# Designing a minibinder against ModE

This site on ModE, a DNA-binding transcriptional regulator from Bacillota, sets arginines, lysines and other polar side chains right beside a patch of leucine, methionine and proline. Covering such a surface strips water from charged and nonpolar groups alike, and a binder has to balance the cost of the first against the benefit of the second.

Target sequence, possibly a single domain of the protein: MDHLRYHLTVRLYRQDKSFGPGPMRLLRGVEEGGSLHQAAEAMGMSYSKAWTLLRKLEKEWGFTLLDRQPGGPKGGGSVLTPEGRDLLERYEAMCAQVEQAAQKAFAQYFQ

Starting design, a helical minibinder of 84 residues: DERALRRRVWEAMSRGDPDDEEVLALAREFRAYSRKARKDLADELEMDFGGELFQAAETGSMSAAERRRFARLLRRAARILRRR

This is the structural model for those sequences.
């Protein structure tokens, strides 16, 4: 039996590179687990690719998102910079607000 | 130019129901640019839309069939971009 569903994604652009679900998941994973390596593994992405892509995002956005920290599981310890944490938290808050509005509208017009 | 075409590829992938042939045609057109530009775009698409696929599985916002179709499209576009 088919059920009506919707899908919604937020992407932020400064120029060409977006901050969206991928970068968000990497940064949240680092914030919770202290390891970019583990965060990337959880997404099925190599550590080196994740590091390289985040550094390119930092360059375009004009501030660093991660700093290296010694240690952590499997090496590759990382911590969010204050700027990276601020971006992550604002993005998550925006997504939560947008999702809440979308769920309300969806219920109003399609449920 | 390269920026504009990059944006068009991104926008085509971002639609709620991407047109596979449109996405793949744009990826083929992007092959006119350097191997570095093509690899960079492929890597970026895989990061963000891969993250979106993971999120869709967790929330149930896409069926397994929808996720498989989108994942195949993503892989095909990335392969075209990376081909020598």
């Amino acid at each position: 039996m088919d059920h009506l569903r919707y899908h919604l994604t937020v992407r932020l652009y400064r120029q060409d590179k977006s901050f969206g679900p991928g970068p968000m998941r990497l940064l949240r994973g680092v914030e919770e687990g202290g390891s970019l390596h583990q965060a990337a593994e959880a997404m099925g992405m190599s550590y080196s690719k994740a590091w390289t892509l985040l550094r390119k995002l930092e360059k375009e956005w004009g501030f660093t998102l991660l700093d290296r920290q010694p240690g952590g599981p499997k090496g590759g310890g990382s911590v969010l910079t204050p700027e990276g944490r601020d971006l992550l938290e604002r993005y998550e808050a925006m997504c939560a607000q947008v999702e809440q509005a979308a769920q309300k509208a969806f219920a109003q017009y399609f449920q | 130019d390269e920026r504009a075409l990059r944006r068009r590829v991104w926008e085509a992938m971002s639609r709620g129901d991407p047109d596979d042939e449109e996405v793949l045609a744009l990826a083929r057109e992007f092959r006119a640019y350097s191997r570095k530009a093509r690899k960079d775009l492929a890597d970026e698409l895989e990061m963000d839309f891969g993250g979106e696929l993971f999120q869709a599985a967790e929330t149930g916002s896409m069926s397994a069939a929808e996720r498989r179709r989108f994942a195949r499209l993503l892989r095909r576009a990335a392969r075209i971009l990376r081909r020598r």

All complexes here are computer models, and every binding outcome is predicted from them rather than measured.

Helix 3 of the binder runs across the site, with further contacts from helix 1, helix 4 and the loop between helices 3 and 4. Each mutant is made from the baseline, meaning the best design so far, and is compared with it.

## Helix 3 around the target's Arg11

The mutant combining E52R and F54G, both in helix 3, is predicted to bind far more weakly than the starting design. The binder's Glu52 hydrogen-bonds to the target's His7 and Thr9, rests against Pro21 and forms a salt bridge with Arg11, while the binder's Phe54 lies on the target's Arg25. The mutant cannot be placed on the target reliably, so its contacts are unknown. Arginine would bring positive charge close to Arg11, and glycine both removes a ring and tends to loosen a helix. Either could be responsible, and neither is kept.

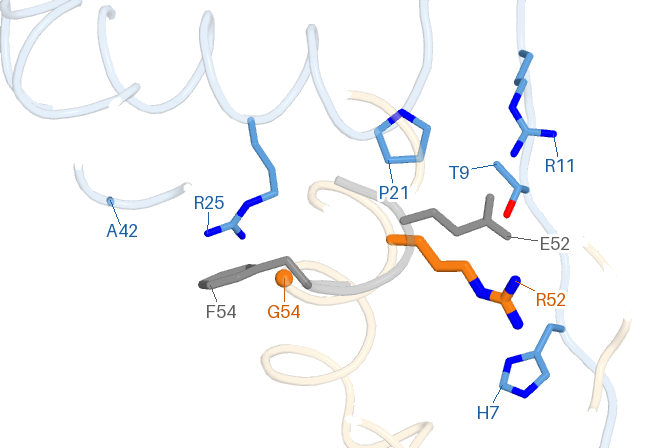
Close-up of E52R and F54G, with old side chains in gray, new ones in orange, and the target's His7, Thr9, Arg11, Pro21 and Arg25 in blue. These views use one predicted model apiece and draw its polar contacts as dashes; some don't hold up in repeat predictions, and the text doesn't count them.

F49Y, in the same helix, is predicted to impair binding. The binder's Phe49 lies against the target's Arg11, and tyrosine does the same, so the contacts do not explain the difference. One possibility is that the added hydroxyl gives up water without finding a partner. Phe49 stays.

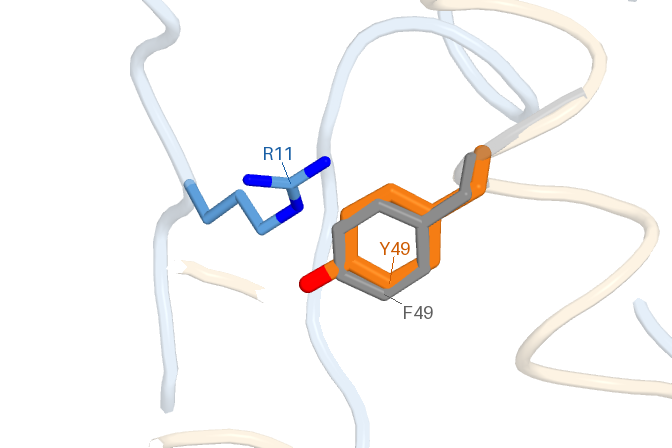
The F49Y swap beside the target's Arg11.

With E52F alone, predicted affinity is much lower, and no dependable bound arrangement emerges. A phenyl ring cannot reproduce the glutamate's hydrogen bonds to the target's His7 and Thr9 or pair with Arg11, and its rigid bulk probably fits poorly among them. The starting design remains the baseline.

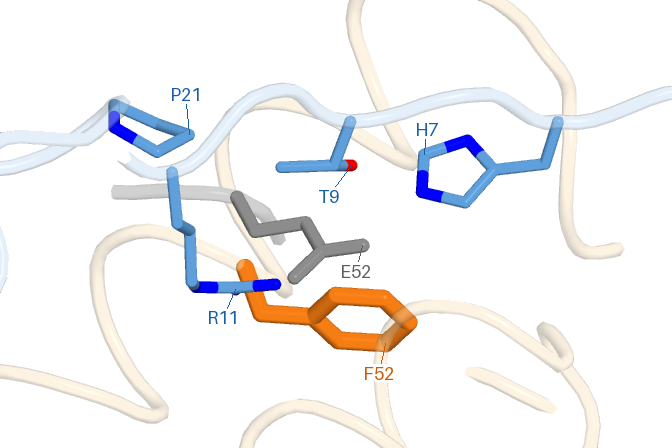
E52F laid onto the earlier design's pose, with the target's His7, Thr9, Arg11 and Pro21.

## The nonpolar patch and its border

M47F, in the middle of helix 3, is predicted to boost binding greatly. The binder's Met47 sits on a patch formed by the target's Gly22, Pro23, Leu26, Met45 and Leu53. Phenylalanine keeps all of these neighbours and also reaches the target's Met43, although the binder's Asp43 no longer touches Leu53. The broad ring probably covers the nonpolar surface more fully, and it has less flexibility to lose on binding than methionine. This mutant becomes the baseline.

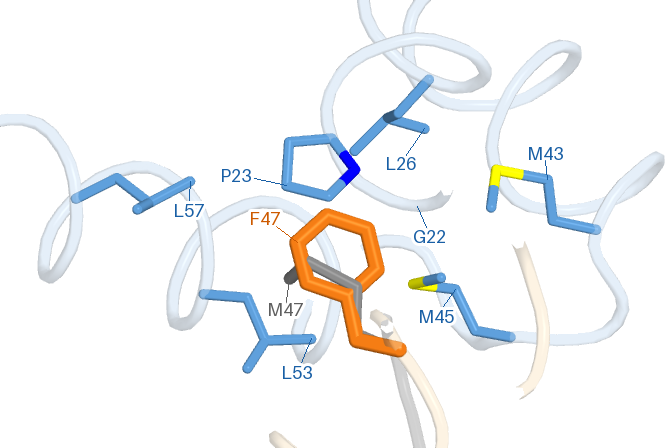
M47F among the target's Gly22, Pro23, Leu26, Met43, Met45, Leu53 and Leu57.

At the adjacent position, D48E is predicted to improve binding. In the baseline, the binder's Asp48 lies against the target's Arg11, forms a salt bridge with it and hydrogen-bonds to Ser18. Glutamate keeps the Arg11 interactions, gives up the Ser18 bond and gains contact with the target's Gly20. Elsewhere, the binder's Arg6 stops touching the target's Asp16. Since the charge is unchanged, the likely benefit is reach: an extra methylene may let the carboxylate meet Arg11 more comfortably while covering more surface. D48E is carried forward with M47F.

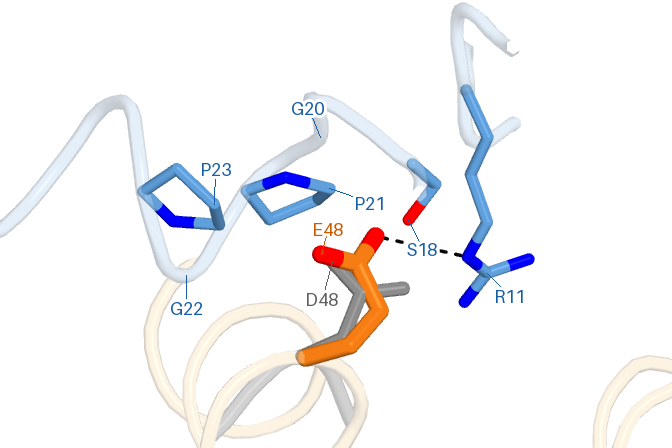
D48E with the target's Arg11, Ser18 and Gly20 through Pro23.

## The ends of helix 3 and the adjoining loop

The mutant carrying F54Q in helix 3 and E66K in helix 4 is expected to be a stronger binder. The binder's Phe54 touches the target's Arg25 and Met43 in the baseline. Glutamine leaves Met43 but stays against Arg25 and adds a hydrogen bond to it. The binder's Glu66 forms a salt bridge with the target's Arg5, whereas Lys66 has no persistent partner, and Arg5 now hydrogen-bonds to the backbone of the binder's Gly60. An amide plausibly suits Arg25 well, but neither swap is tested alone, so the credit cannot be divided. Both enter the baseline.

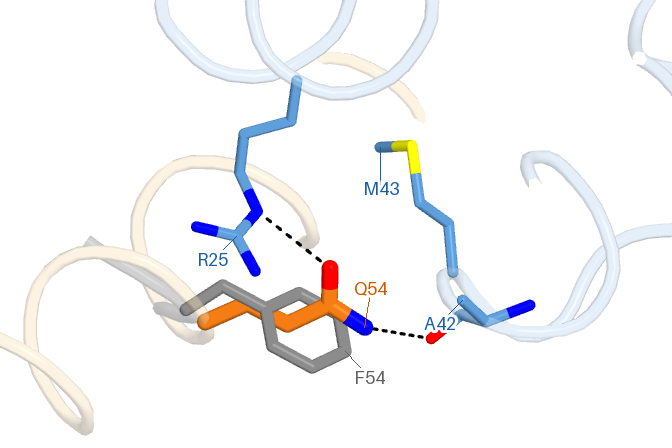
F54Q near the target's Arg25, Ala42 and Met43.

Together, D40E in helix 3 and S61L in the following loop are predicted to diminish binding. The binder's Glu40 preserves the aspartate's salt bridge to the target's Lys56 and adds close contact with it. The binder's Ser61 hydrogen-bonds to the target's His7, whereas leucine only grazes Arg5, Tyr6 and His7. The binder also loses the bond from Glu52 to His7 and the salt bridge from Glu44 to Lys56, although its Gln54 gains a bond to the target's Met43 backbone and its Lys36 is no longer near Lys56. Disturbed hydrogen bonding around His7 is a plausible cause, but D40E may contribute. Both swaps are dropped.

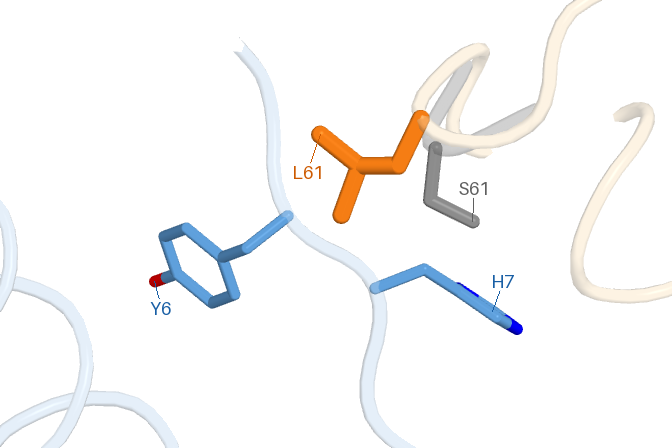
S61L next to the target's Tyr6 and His7.

## The polar stretch from the target's His7 to Arg11

Predicted affinity is far lower when E48N and E52N are made together in helix 3. In the baseline, each of these glutamates pairs with the target's Arg11, and Glu52 also bonds to the target's His7 and Thr9. The mutant yields no trustworthy model of the complex. Asparagine can form hydrogen bonds but is shorter and neutral, which suggests that polarity alone is not enough at one or both positions. The glutamates are retained.

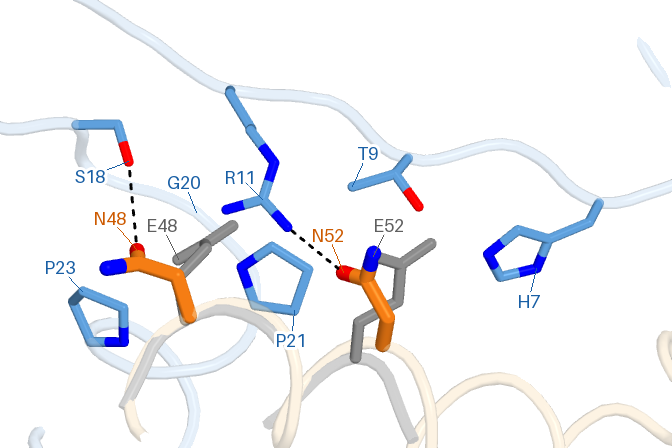
E48N and E52N with the target's His7, Thr9, Arg11, Ser18, Gly20, Pro21 and Pro23.

The single swap E48L is predicted to impair binding severely, and it leaves the binder's placement uncertain. Leucine is roughly as large as glutamate and could in principle touch the target's Arg11 and Gly20, but it cannot form a salt bridge. Both aspartate and glutamate support a modelled complex, so negative charge seems to be the main requirement at this position, with length a refinement. Glu48 stays.

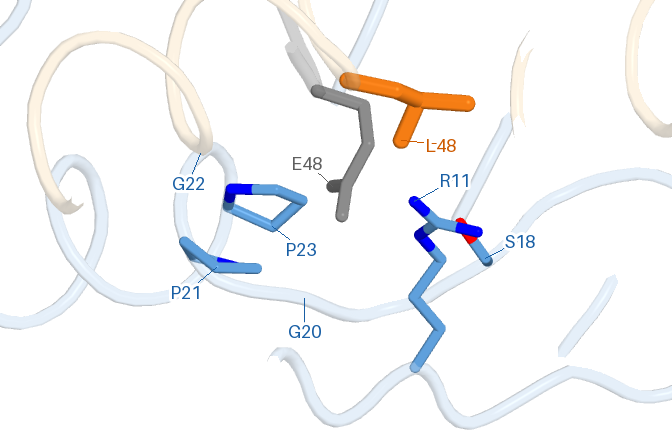
E48L with the target's Arg11, Ser18 and Gly20 through Pro23.

Further along helix 3, the mutant with Q55R and A56L is expected to be a much weaker binder. The binder's Gln55 rests on the target's Pro21, while arginine instead hydrogen-bonds to the target's Thr9 and the backbone of Leu8. The binder's Ala56 hardly reaches the target's His7, while leucine presses against it. Meanwhile, the binder's Glu52 loses its hydrogen bond and close contact with His7, and its Gly60 loses the backbone bond to the target's Arg5. The larger side chains appear to make new contacts at the expense of more useful ones, though their separate effects are unknown. Neither is kept.

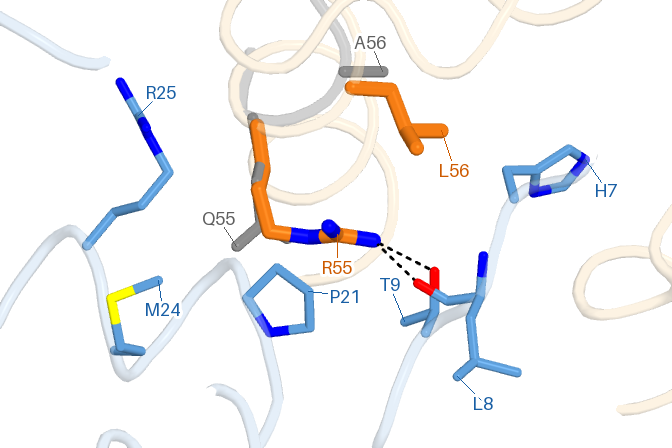
Q55R and A56L with the target's His7, Leu8, Thr9, Pro21, Met24 and Arg25.

## Helix 1 and the centre of the site

R3L, in helix 1, leaves predicted affinity about the same. The binder's Arg3 lies against the target's Asp16 and forms a salt bridge with it, whereas leucine makes only glancing contact. In the mutant, the binder's Arg7 settles against Asp16 and its Gln54 bonds to the backbone of the target's Met43. These changes may compensate, or a salt bridge at the edge of the site may simply be worth little. The baseline keeps Arg3.

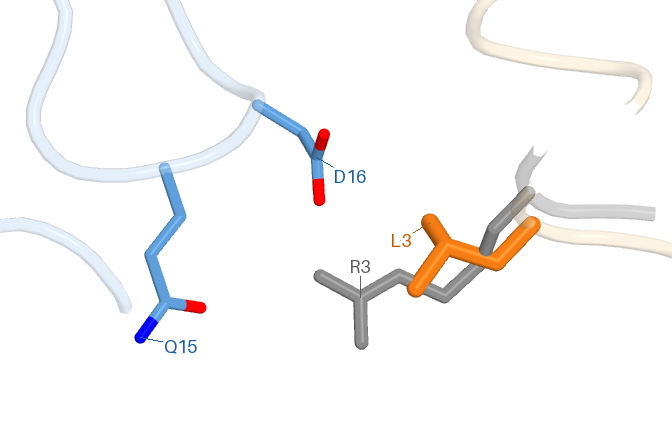
R3L beside the target's Gln15 and Asp16.

Back in helix 3, the E52M mutant is predicted to bind more weakly. Methionine maintains contact with the target's Pro21 but loses the hydrogen bonds to His7 and Thr9 and the salt bridge to Arg11. The penalty is smaller than for E52F, perhaps because a flexible, unbranched chain fits where a ring does not, although the two are made on different baselines. A similar shape apparently cannot replace the carboxylate, and Glu52 stays.

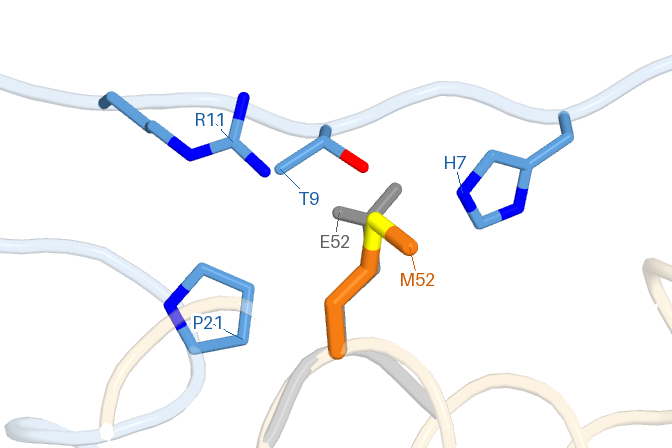
E52M with the target's His7, Thr9, Arg11 and Pro21.

## The basic flanks and the surface between them

E58W, near the end of helix 3, is predicted to diminish binding sharply. The binder's Glu58 forms a salt bridge with the target's Arg25, and with tryptophan in its place no reliable complex is found. Losing the charge pair may matter, as may the difficulty of accommodating a large indole ring. The swap is not kept.

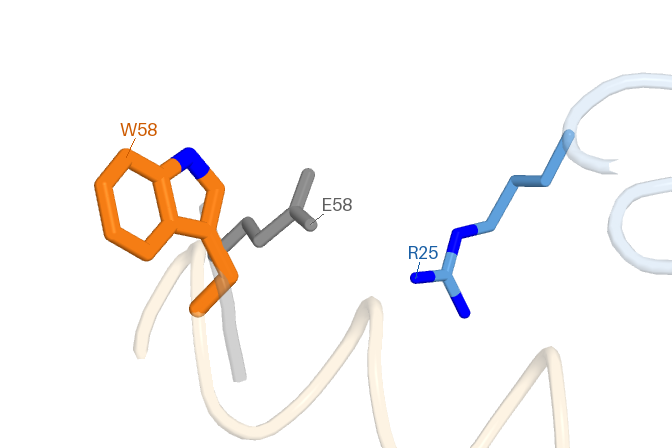
E58W beside the target's Arg25.

The loop swap G60R is predicted to leave binding essentially unchanged. The backbone of the binder's Gly60 hydrogen-bonds to the target's Arg5, while arginine at this position only brushes that residue. This suggests that the backbone bond contributes little on its own. The baseline keeps Gly60.

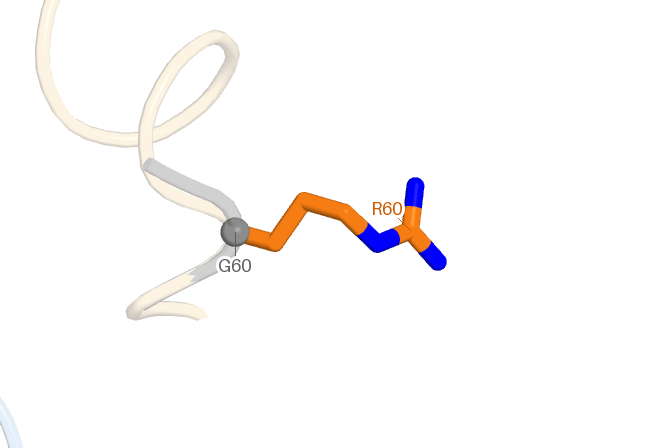
Close-up of G60R, with no target residue near enough to be drawn.

With F47Y and E52Y together in helix 3, the design is expected to be a far weaker binder, and its position on the target is unresolved. Tyrosine at 47 would bring a hydroxyl to the nonpolar patch around the target's Leu26, Met45 and Leu53. At 52 it would replace the carboxylate serving the target's His7, Thr9 and Arg11 with a ring. Given the E52F result, the second swap could account for the loss by itself, so this mutant says little about Tyr47. Neither swap is carried forward.

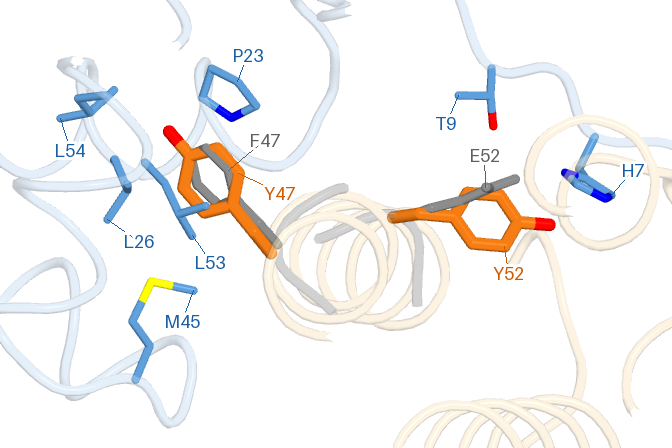
F47Y and E52Y with the target's His7, Thr9, Pro23, Leu26, Met45, Leu53 and Leu54.

Predicted affinity is lower for the mutant with E44A and E58A, both in helix 3. In the baseline, the binder's Glu44 forms salt bridges with the target's Lys17 and Lys56, and its Glu58 pairs with the target's Arg25. Ala44 scarcely reaches the target's Leu53, and Ala58 only skims Arg25. Nearby, the binder's Gln55 leaves the target's Pro21 to hydrogen-bond with Arg25, and its Gln54 bonds to the target's Met43 backbone. The binder also loses the bond from Arg6 to the target's Asp16 backbone and the close fit of Glu52 against the target's His7.

The missing charge pairs are the likely cause, in unknown proportions. Because this mutant also lacks Glu58 yet suffers less than E58W, lost charge alone probably does not explain the tryptophan result. The baseline is unchanged.

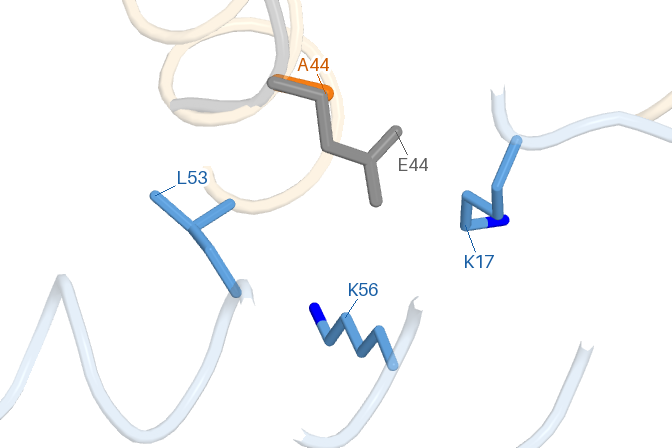
E44A with the target's Lys17, Leu53 and Lys56.

## The interface as a whole

The best design carries M47F, D48E, F54Q and E66K. It is predicted to bind far more tightly than the starting design, and its interface is modelled with confidence.

Final sequence: DERALRRRVWEAMSRGDPDDEEVLALAREFRAYSRKARKDLADELEFEFGGELQQAAETGSMSAAKRRRFARLLRRAARILRRR

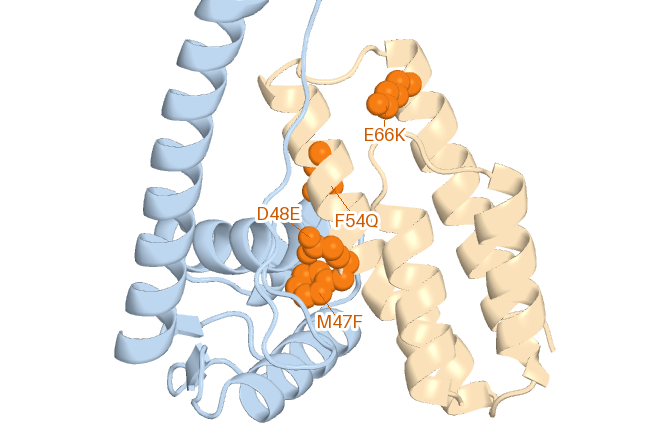
The whole final complex, with the target in pale blue, the binder in pale orange and the side chains that differ from the start as orange spheres.

The predictions favor a helix that presents a nonpolar anchor among acidic side chains. At binder position 47, phenylalanine is preferred to methionine for covering the target's patch around Pro23, Leu26, Met43, Met45 and Leu53. Glutamate is favored at binder positions 48 and 52, where both pair with the target's Arg11 and the latter also hydrogen-bonds to His7 and Thr9. Position 49 does better with phenylalanine than with tyrosine.

On the flanks, the models favor keeping the binder's Glu44 and Glu58 opposite the target's Lys17, Lys56 and Arg25. They also support hydrogen-bonding side chains at binder positions 54 and 61, although the evidence for 44, 54 and 61 comes only from paired swaps. Positions 3 and 60 each tolerate the one replacement tried.

The changes to avoid, by these predictions, are removing the carboxylate at binder position 48 or 52, placing a bulky ring at 52 or 58, and enlarging 55 and 56 together in a way that draws Glu52 off the target's His7.